The target is the ribosomal processing cysteine protease Prp from Lachnospiraceae.

Target sequence: MIRVTVLKDQNLYREFSCIGHAGFDEYGQDIVCAAVSMLVINTINSISSFTKDAISVSSNEEEGRIVCQLPESYSDGCKLLIDSMLLGIREVSEQYGPEFITLTIKEV

Starting nanobody, numbered sequentially along its chain: QVQLQESGGGLVQPGGSLRLSCAASGSNFDLLDFGWYRQPPGKQREWVATIDDGGNTYYADSVKGRFAISRDNAKNTVYLQMNDLKPEDTAVYYCNAEDIHSSSWGQGTQVTVSS

This is the structural model for those sequences.
């Protein structure tokens, strides 16, 4: 089971996180966890490689937690990459349900 | 960090009910998401239910319609109402609190469903 959380301030992304608890997974849960984790990591790497936006990333390997913090303003490219990430996560969440993945968007 | 303490576990017969409580101490209760997990004997810990800071609830398929998670922000307490209990519900039940940066866990309470 994997949890994705996004913090928004009105229309601006502030932070997002991905946490996957290894050892809770059975069959298809391992595949979903790996796919969503890779999507999140690829998005972070894409922002770093293709934009000049100054993001801050932290991780905790024991929890399987990755947290990405966004600057106060960011490029249209950064926004597009995050929107693309969330599109994929929403589709997986709708297909598999909350035993596999949850996506929560919170207003801050 | 928030500290969590579960209570309300015990021995019950199949078809019975229990209400688990998770008392949270520390700041920020209203901002946290809470969950219940369980660890059956000889198995890995599994997700049971979640309640977010907005009060939205989510359940594992195996407990839908039988279990209800709730929160009382005035008492800093999360509840799990477990109805129509089955032998497969036997486990140690753990309370979990999460925010975007960290997870906190209680020490667990034993639930045993046996005739």
């Amino acid at each position: 089971m994997i949890r994705v959380t996004v913090l928004k301030d009105q229309n601006l992304y502030r932070e997002f996180s991905c946490i996957g608890h290894a050892g809770f997974d059975e069959y298809g849960q391992d595949i979903v966890c790996a796919a969503v984790s890779m999507l999140v990591i690829n998005t972070i790497n894409s922002i770093s490689s293709f934009t000049k936006d100054a993001i801050s990333v932290s991780s905790n390997e024991e929890e399987g937690r990755i947290v990405c913090q966004l600057p106060e303003s960011y490029s249209d490219g950064c926004k597009l990459l995050i929107d693309s990430m969330l599109l994929g996560i929403r589709e997986v969440s709708e297909q598999y349900g909350p035993e596999f993945i949850t996506l929560t968007i919170k207003e801050v | 960090q928030v500290q969590l303490q579960e209570s309300g576990g015990g021995l019950v017969q199949p078809g019975g009910s229990l209400r688990l409580s998770c008392a949270a101490s520390g700041s920020n209760f209203d901002l946290l998401d809470f969950g219940w997990y369980r660890q059956p004997p000889g198995k890995q810990r599994e997700w049971v239910a979640t309640i977010d800071d907005g009060g939205n609830t989510y359940y594992a398929d195996s407990v839908k319609g039988r279990f209800a998670i709730s929160r009382d922000n005035a008492k800093n307490t999360v509840y799990l109402q477990m109805n129509d209990l089955k032998p497969e519900d036997t486990a140690v039940y753990y309370c979990n609190a999460e925010d975007i940066h960290s997870s906190s866990w209680g020490q667990g309470t034993q639930v045993t469903v046996s005739s």

All structures and outcomes here are computed rather than measured, so experiments might show something different.

Does the binder bind the target better with S103->N in CDR3? No, it is predicted to bind far worse. The serine donates or accepts a hydrogen bond at target R65, whereas the asparagine design has no reliable binding pose. Losing that bond may contribute, though it hardly explains so large a drop.

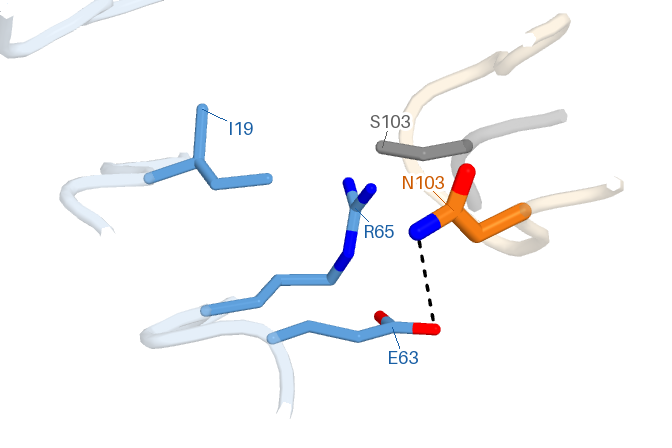
S103->N near target I19, E63 and R65, with the old side chain gray, the new one orange and target residues blue. Each close-up shows one of several predicted models, with close polar atoms joined by dashes; only those that persist from model to model count as bonds in the text.

Does the variant with T50->W, D52->T and Y59->R, all in CDR2, retain less affinity than the running best? No, it is predicted to hold more, and all three replacements carry forward. T50 only grazes target R3, while tryptophan packs against it, plausibly because a broad aromatic ring suits arginine's flat, charged end. Position 52 still just brushes target T104, and position 59 loses a faint contact with target P98. The tryptophan is a tempting explanation, but its contribution is not isolated.

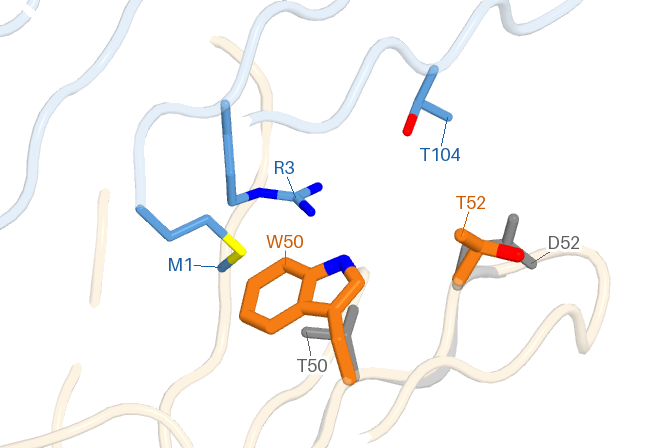
T50->W and D52->T with target M1, R3 and T104.

At a best estimate, do W50->E in CDR2 and S102->N and S103->D in CDR3 strengthen, weaken or preserve binding? They weaken it greatly, by this estimate. In the running best, W50 rests on target R3, S102 makes a backbone hydrogen bond with target R65, and S103 lies loosely near target H21, E63 and R65. The new design finds no dependable pose, so adding acids near these arginines is apparently not enough in itself.

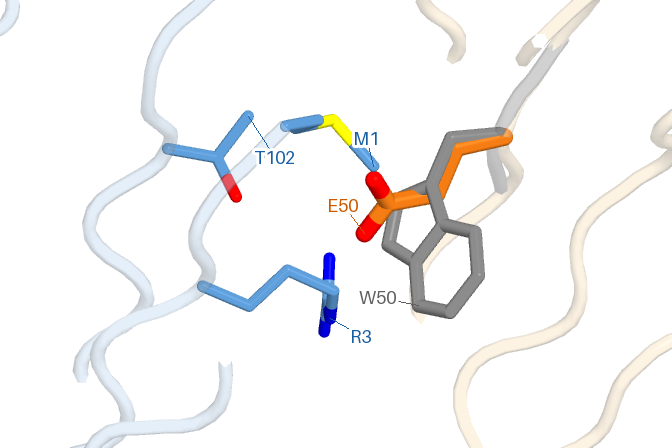
W50->E overlaid on the earlier design's pose, with target M1, R3 and T102.

Do D33->T in CDR1 and E98->Y and S103->D in CDR3 improve, impair or maintain binding? They are expected to impair it severely. Binder D33 forms a salt bridge with target K106, while binder E98 forms one with target R3 and hydrogen-bonds to target H21. Removing both charges is a plausible reason that no convincing pose remains, although the replacement at 103 may share the blame.

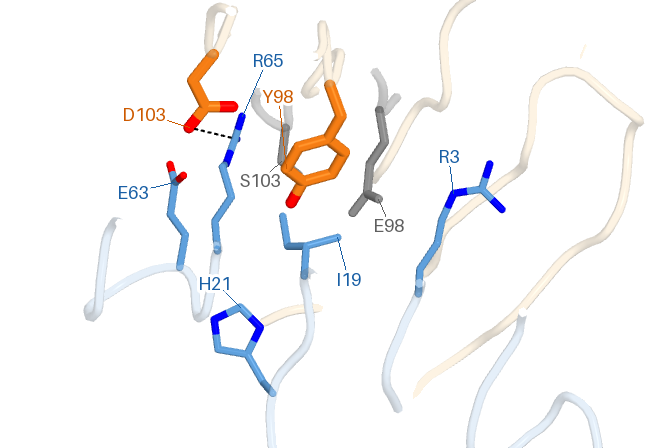
E98->Y and S103->D with target R3, I19, H21, E63 and R65.

Which direction does affinity move with T57->I in CDR2? In the model it stays about where it is, and the running best keeps threonine. Neither side chain holds a steady contact with the target, so the added hydrophobic surface seems to have nothing to meet.

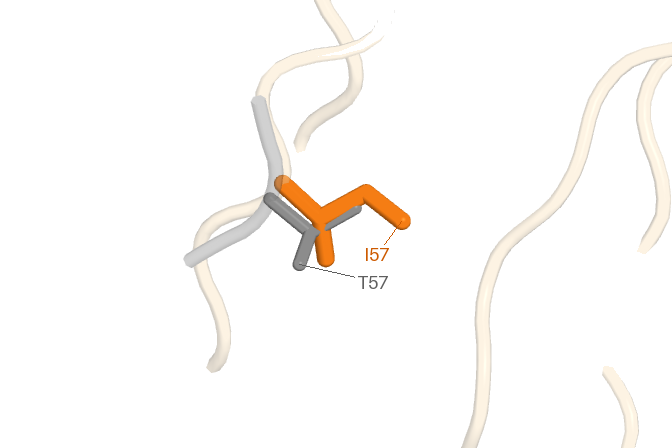
T57->I, with no target residue close enough to be drawn.

Do D53->Y in CDR2 and D99->Y and I100->A in CDR3 make the binder bind better? No, predicted binding falls sharply. Binder D53 pairs with target K106, binder D99 and I100 make backbone hydrogen bonds with target R65, and I100 lies against target L7, E15, F16 and S17. The design drops a charge, adds two bulky rings and trims a packing side chain, any of which could explain its lack of a settled pose.

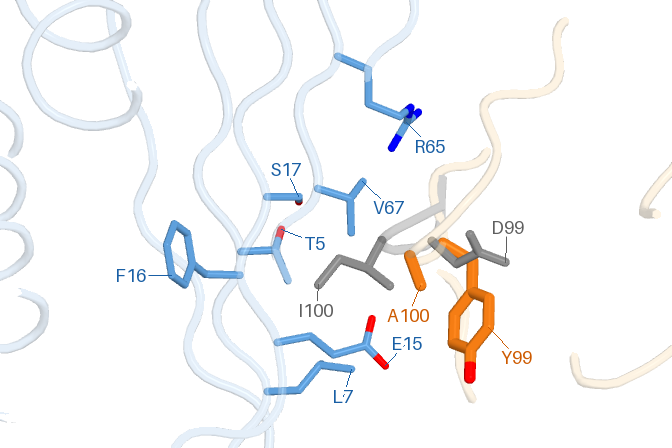
I100->A and D99->Y overlaid on the earlier design's pose, with target residues including L7, E15, S17 and R65.

Does the binder bind better with D33->N in CDR1? No, far worse in the prediction, with no trustworthy pose. Asparagine has nearly the shape of aspartate but lacks its charge, which suggests that the salt bridge to target K106 is important.

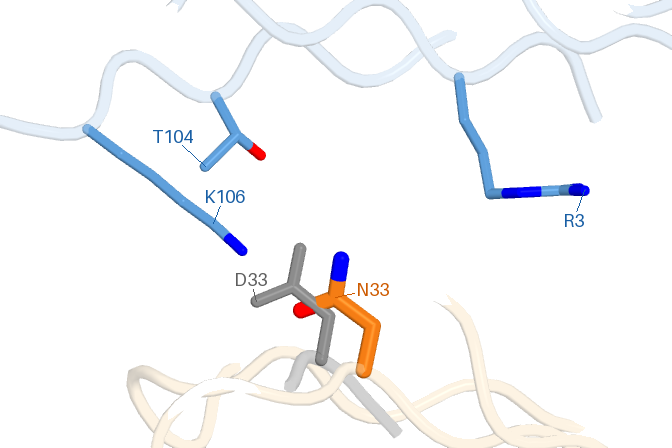
D33->N with target R3, T104 and K106.

Does the D33->E variant retain less affinity than the running best? Yes, it is computed to retain far less, and again no pose is reliable. Glutamate keeps the negative charge but carries it one carbon farther out. Taken with the asparagine design, this implies that pairing with target K106 takes both the charge and the short reach of aspartate.

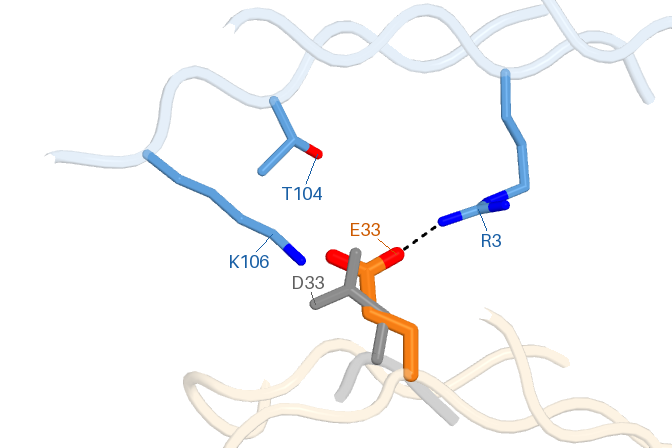
D33->E with target R3, T104 and K106.

What is the best estimate for E98->D in CDR3: stronger, weaker or preserved binding? Stronger, by this estimate, and the design becomes the running best. The glutamate bridges to target R3 and hydrogen-bonds to target H21, while the shorter aspartate bridges to both target R3 and R65.

The neighboring loop contacts shift too. Binder H101 and S103 gain backbone hydrogen bonds with target R65 and E63, respectively, binder D99 loses its bond with R65, and binder I100 trades target F16 for T5. One acid holding two arginines probably helps seat the loop.

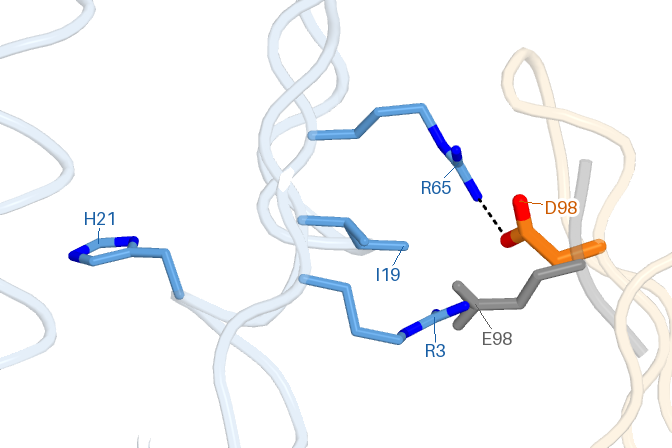
E98->D with target R3, I19, H21 and R65.

Does Y58->W in CDR2 improve, impair or maintain binding? It likely maintains it, according to the model, so tyrosine stays. Both rings lie against target P98 and T102, and the larger one finds no new partner.

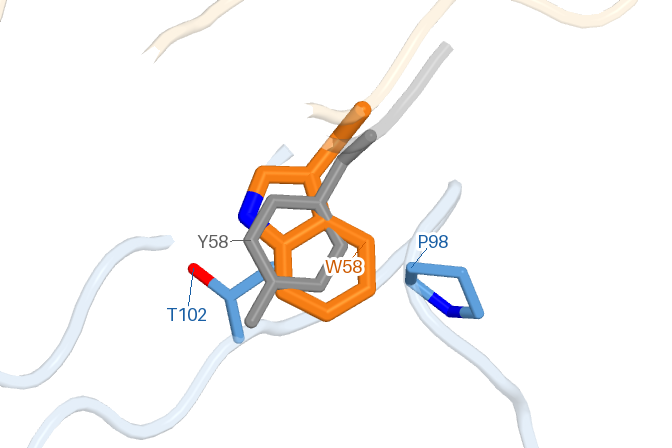
Y58->W with target P98 and T102.

Which way does affinity move with D98->Q in CDR3? The prediction is steeply downward, leaving no credible pose. Neutral glutamine cannot reproduce aspartate's salt bridges to target R3 and R65. Since the similarly sized glutamate does support a pose, the missing charge is the likelier cause.

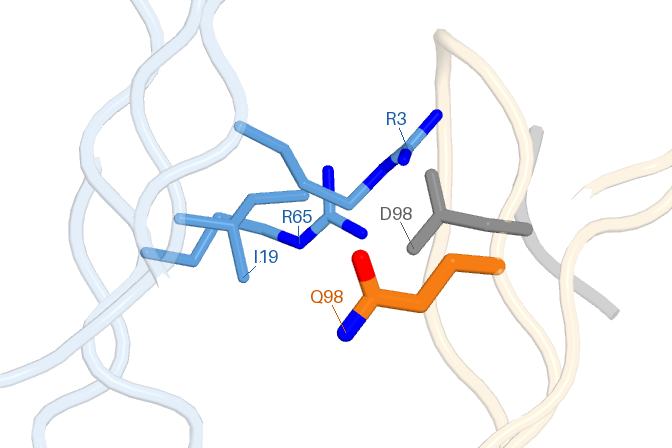
D98->Q with target R3, I19 and R65.

Do D98->P, S102->M and S103->T in CDR3 make the binder bind better? No, modelled binding is far worse, and the design lacks a dependable pose. Proline removes the acid between target R3 and R65 and constrains the backbone. Binder S102 has only slight contacts to lose, but S103 hydrogen-bonds with target E63 and R65. The lost charge may be enough, though the effects cannot be separated here.

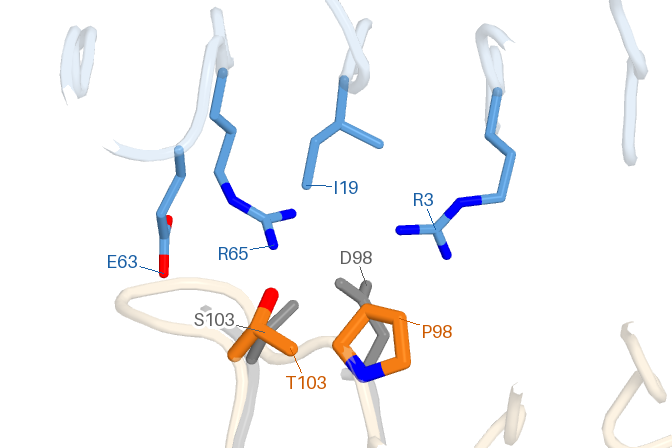
S103->T and D98->P overlaid on the earlier design's pose, with target R3, I19, E63 and R65.

Does the binder bind better with N28->D in CDR1 and T52->D and G54->D in CDR2? No, it is predicted to bind worse. Of the old residues, only T52 even grazes the target, at T104, and none of the new aspartates makes a steady contact. Elsewhere, binder Y58 gains packing on target M1, but binder W47 leaves target P98, and both the D33 salt bridge and the D53 packing with target K106 disappear. Crowding more negative charge around these binder acids may disturb their hold on the lysine.

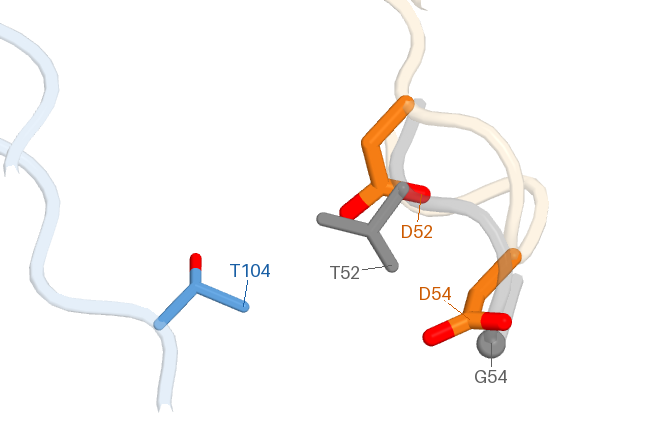
T52->D and G54->D with target T104.

Does the S103->Y variant, altered in CDR3, retain less affinity than the running best? Yes, less by this prediction. Tyrosine keeps the backbone hydrogen bond with target E63, packs against target R3, I19, H21 and E63, and hydrogen-bonds to R3 and H21. Binder H101 also gains contact with target V67. Serine's hydrogen bond to target R65 is lost, however, and it may be worth more than all these additions.

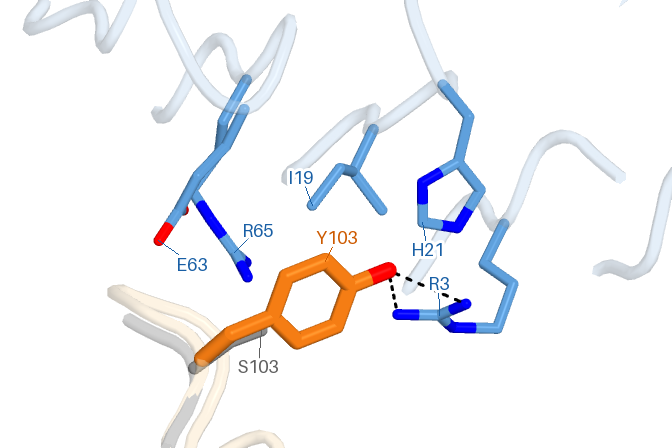
S103->Y with target R3, I19, H21, E63 and R65.

At a best estimate, does I100->Q in CDR3 strengthen, weaken or preserve binding? It strengthens it, by this estimate, and glutamine joins the running best. Both residues pack on target T5 and make a backbone hydrogen bond with target R65, but only isoleucine touches target L7. The contacts therefore do not explain the gain, though a long polar side chain may suit these fairly polar surroundings.

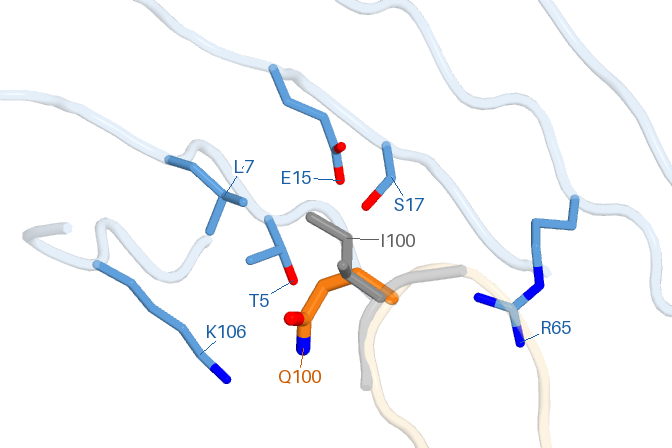
I100->Q with target residues including T5, L7, E15 and R65.

Do D53->S in CDR2 and D98->Y and S102->P in CDR3 improve, impair or maintain binding? They are expected to impair it badly, with no settled pose remaining. The design gives up the binder acids that pair with target K106, R3 and R65, and puts a rigid proline where serine only brushes target E63 and R65. This fits the other losses of charge at position 98, without proving which replacement matters most.

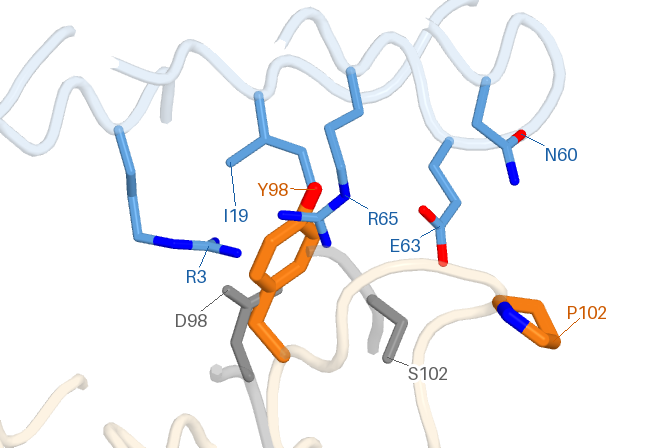
D98->Y and S102->P overlaid on the earlier design's pose, with target residues including R3, E63 and R65.

Where does affinity go with Q100->S in CDR3? Downward in the model, so glutamine stays. Serine keeps the backbone hydrogen bond with target R65 but no longer packs on target T5, and new packing of binder Y37 and W105 on target F24 does not make up the difference. Polarity alone seems insufficient without the length to reach T5.

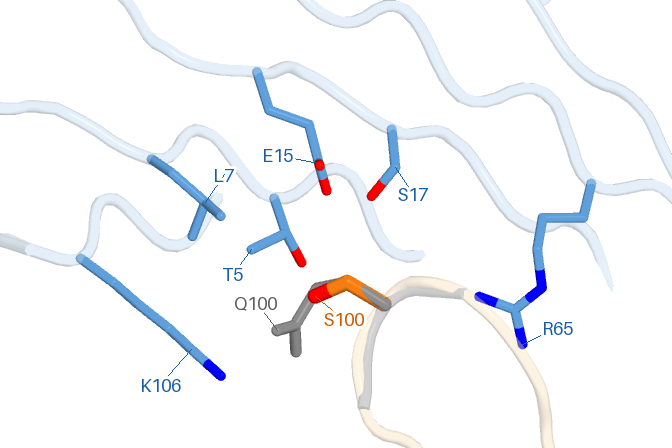
Q100->S with target residues including T5, L7, E15 and R65.

The overall best design carries T50->W, D52->T, Y59->R, E98->D and I100->Q. It is predicted to bind far better than the starting nanobody, with moderate confidence in the modelled interface.

Final sequence: QVQLQESGGGLVQPGGSLRLSCAASGSNFDLLDFGWYRQPPGKQREWVAWITDGGNTYRADSVKGRFAISRDNAKNTVYLQMNDLKPEDTAVYYCNADDQHSSSWGQGTQVTVSS

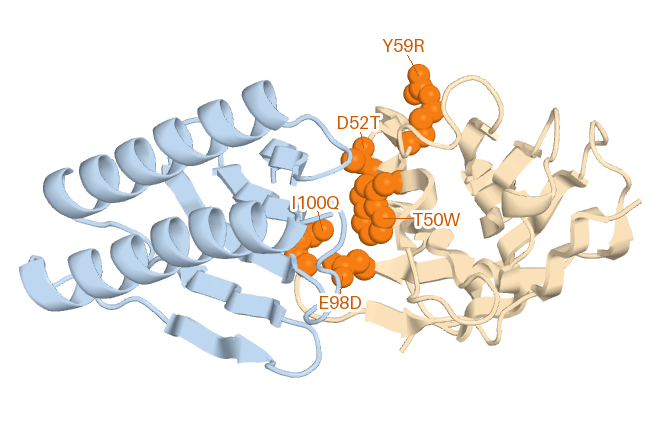
The whole final complex, with the target pale blue, the binder pale orange and side chains that differ from the start as orange spheres.

For this target, the predictions favor short acids placed precisely against its basic residues: binder D33 and D53 at target K106, and binder D98 between target R3 and R65. In CDR3 they favor glutamine at 100, long enough to reach target T5, and serine at 103, hydrogen-bonded to target R65. Binder H101 adds bonds with target E15 and R65, though it is never varied.

Aromatic side chains supply much of the packing in the favored design, with binder W50 on target M1 and R3, the unvaried W47 on target M1, P98 and E99, and Y58 on target P98 and T102, where tryptophan serves about equally well. The predictions argue against neutralizing or lengthening the acids at binder 33 and 98, shrinking 100 to serine, placing asparagine or tyrosine at 103, and adding clusters of acids that have no partner on the target.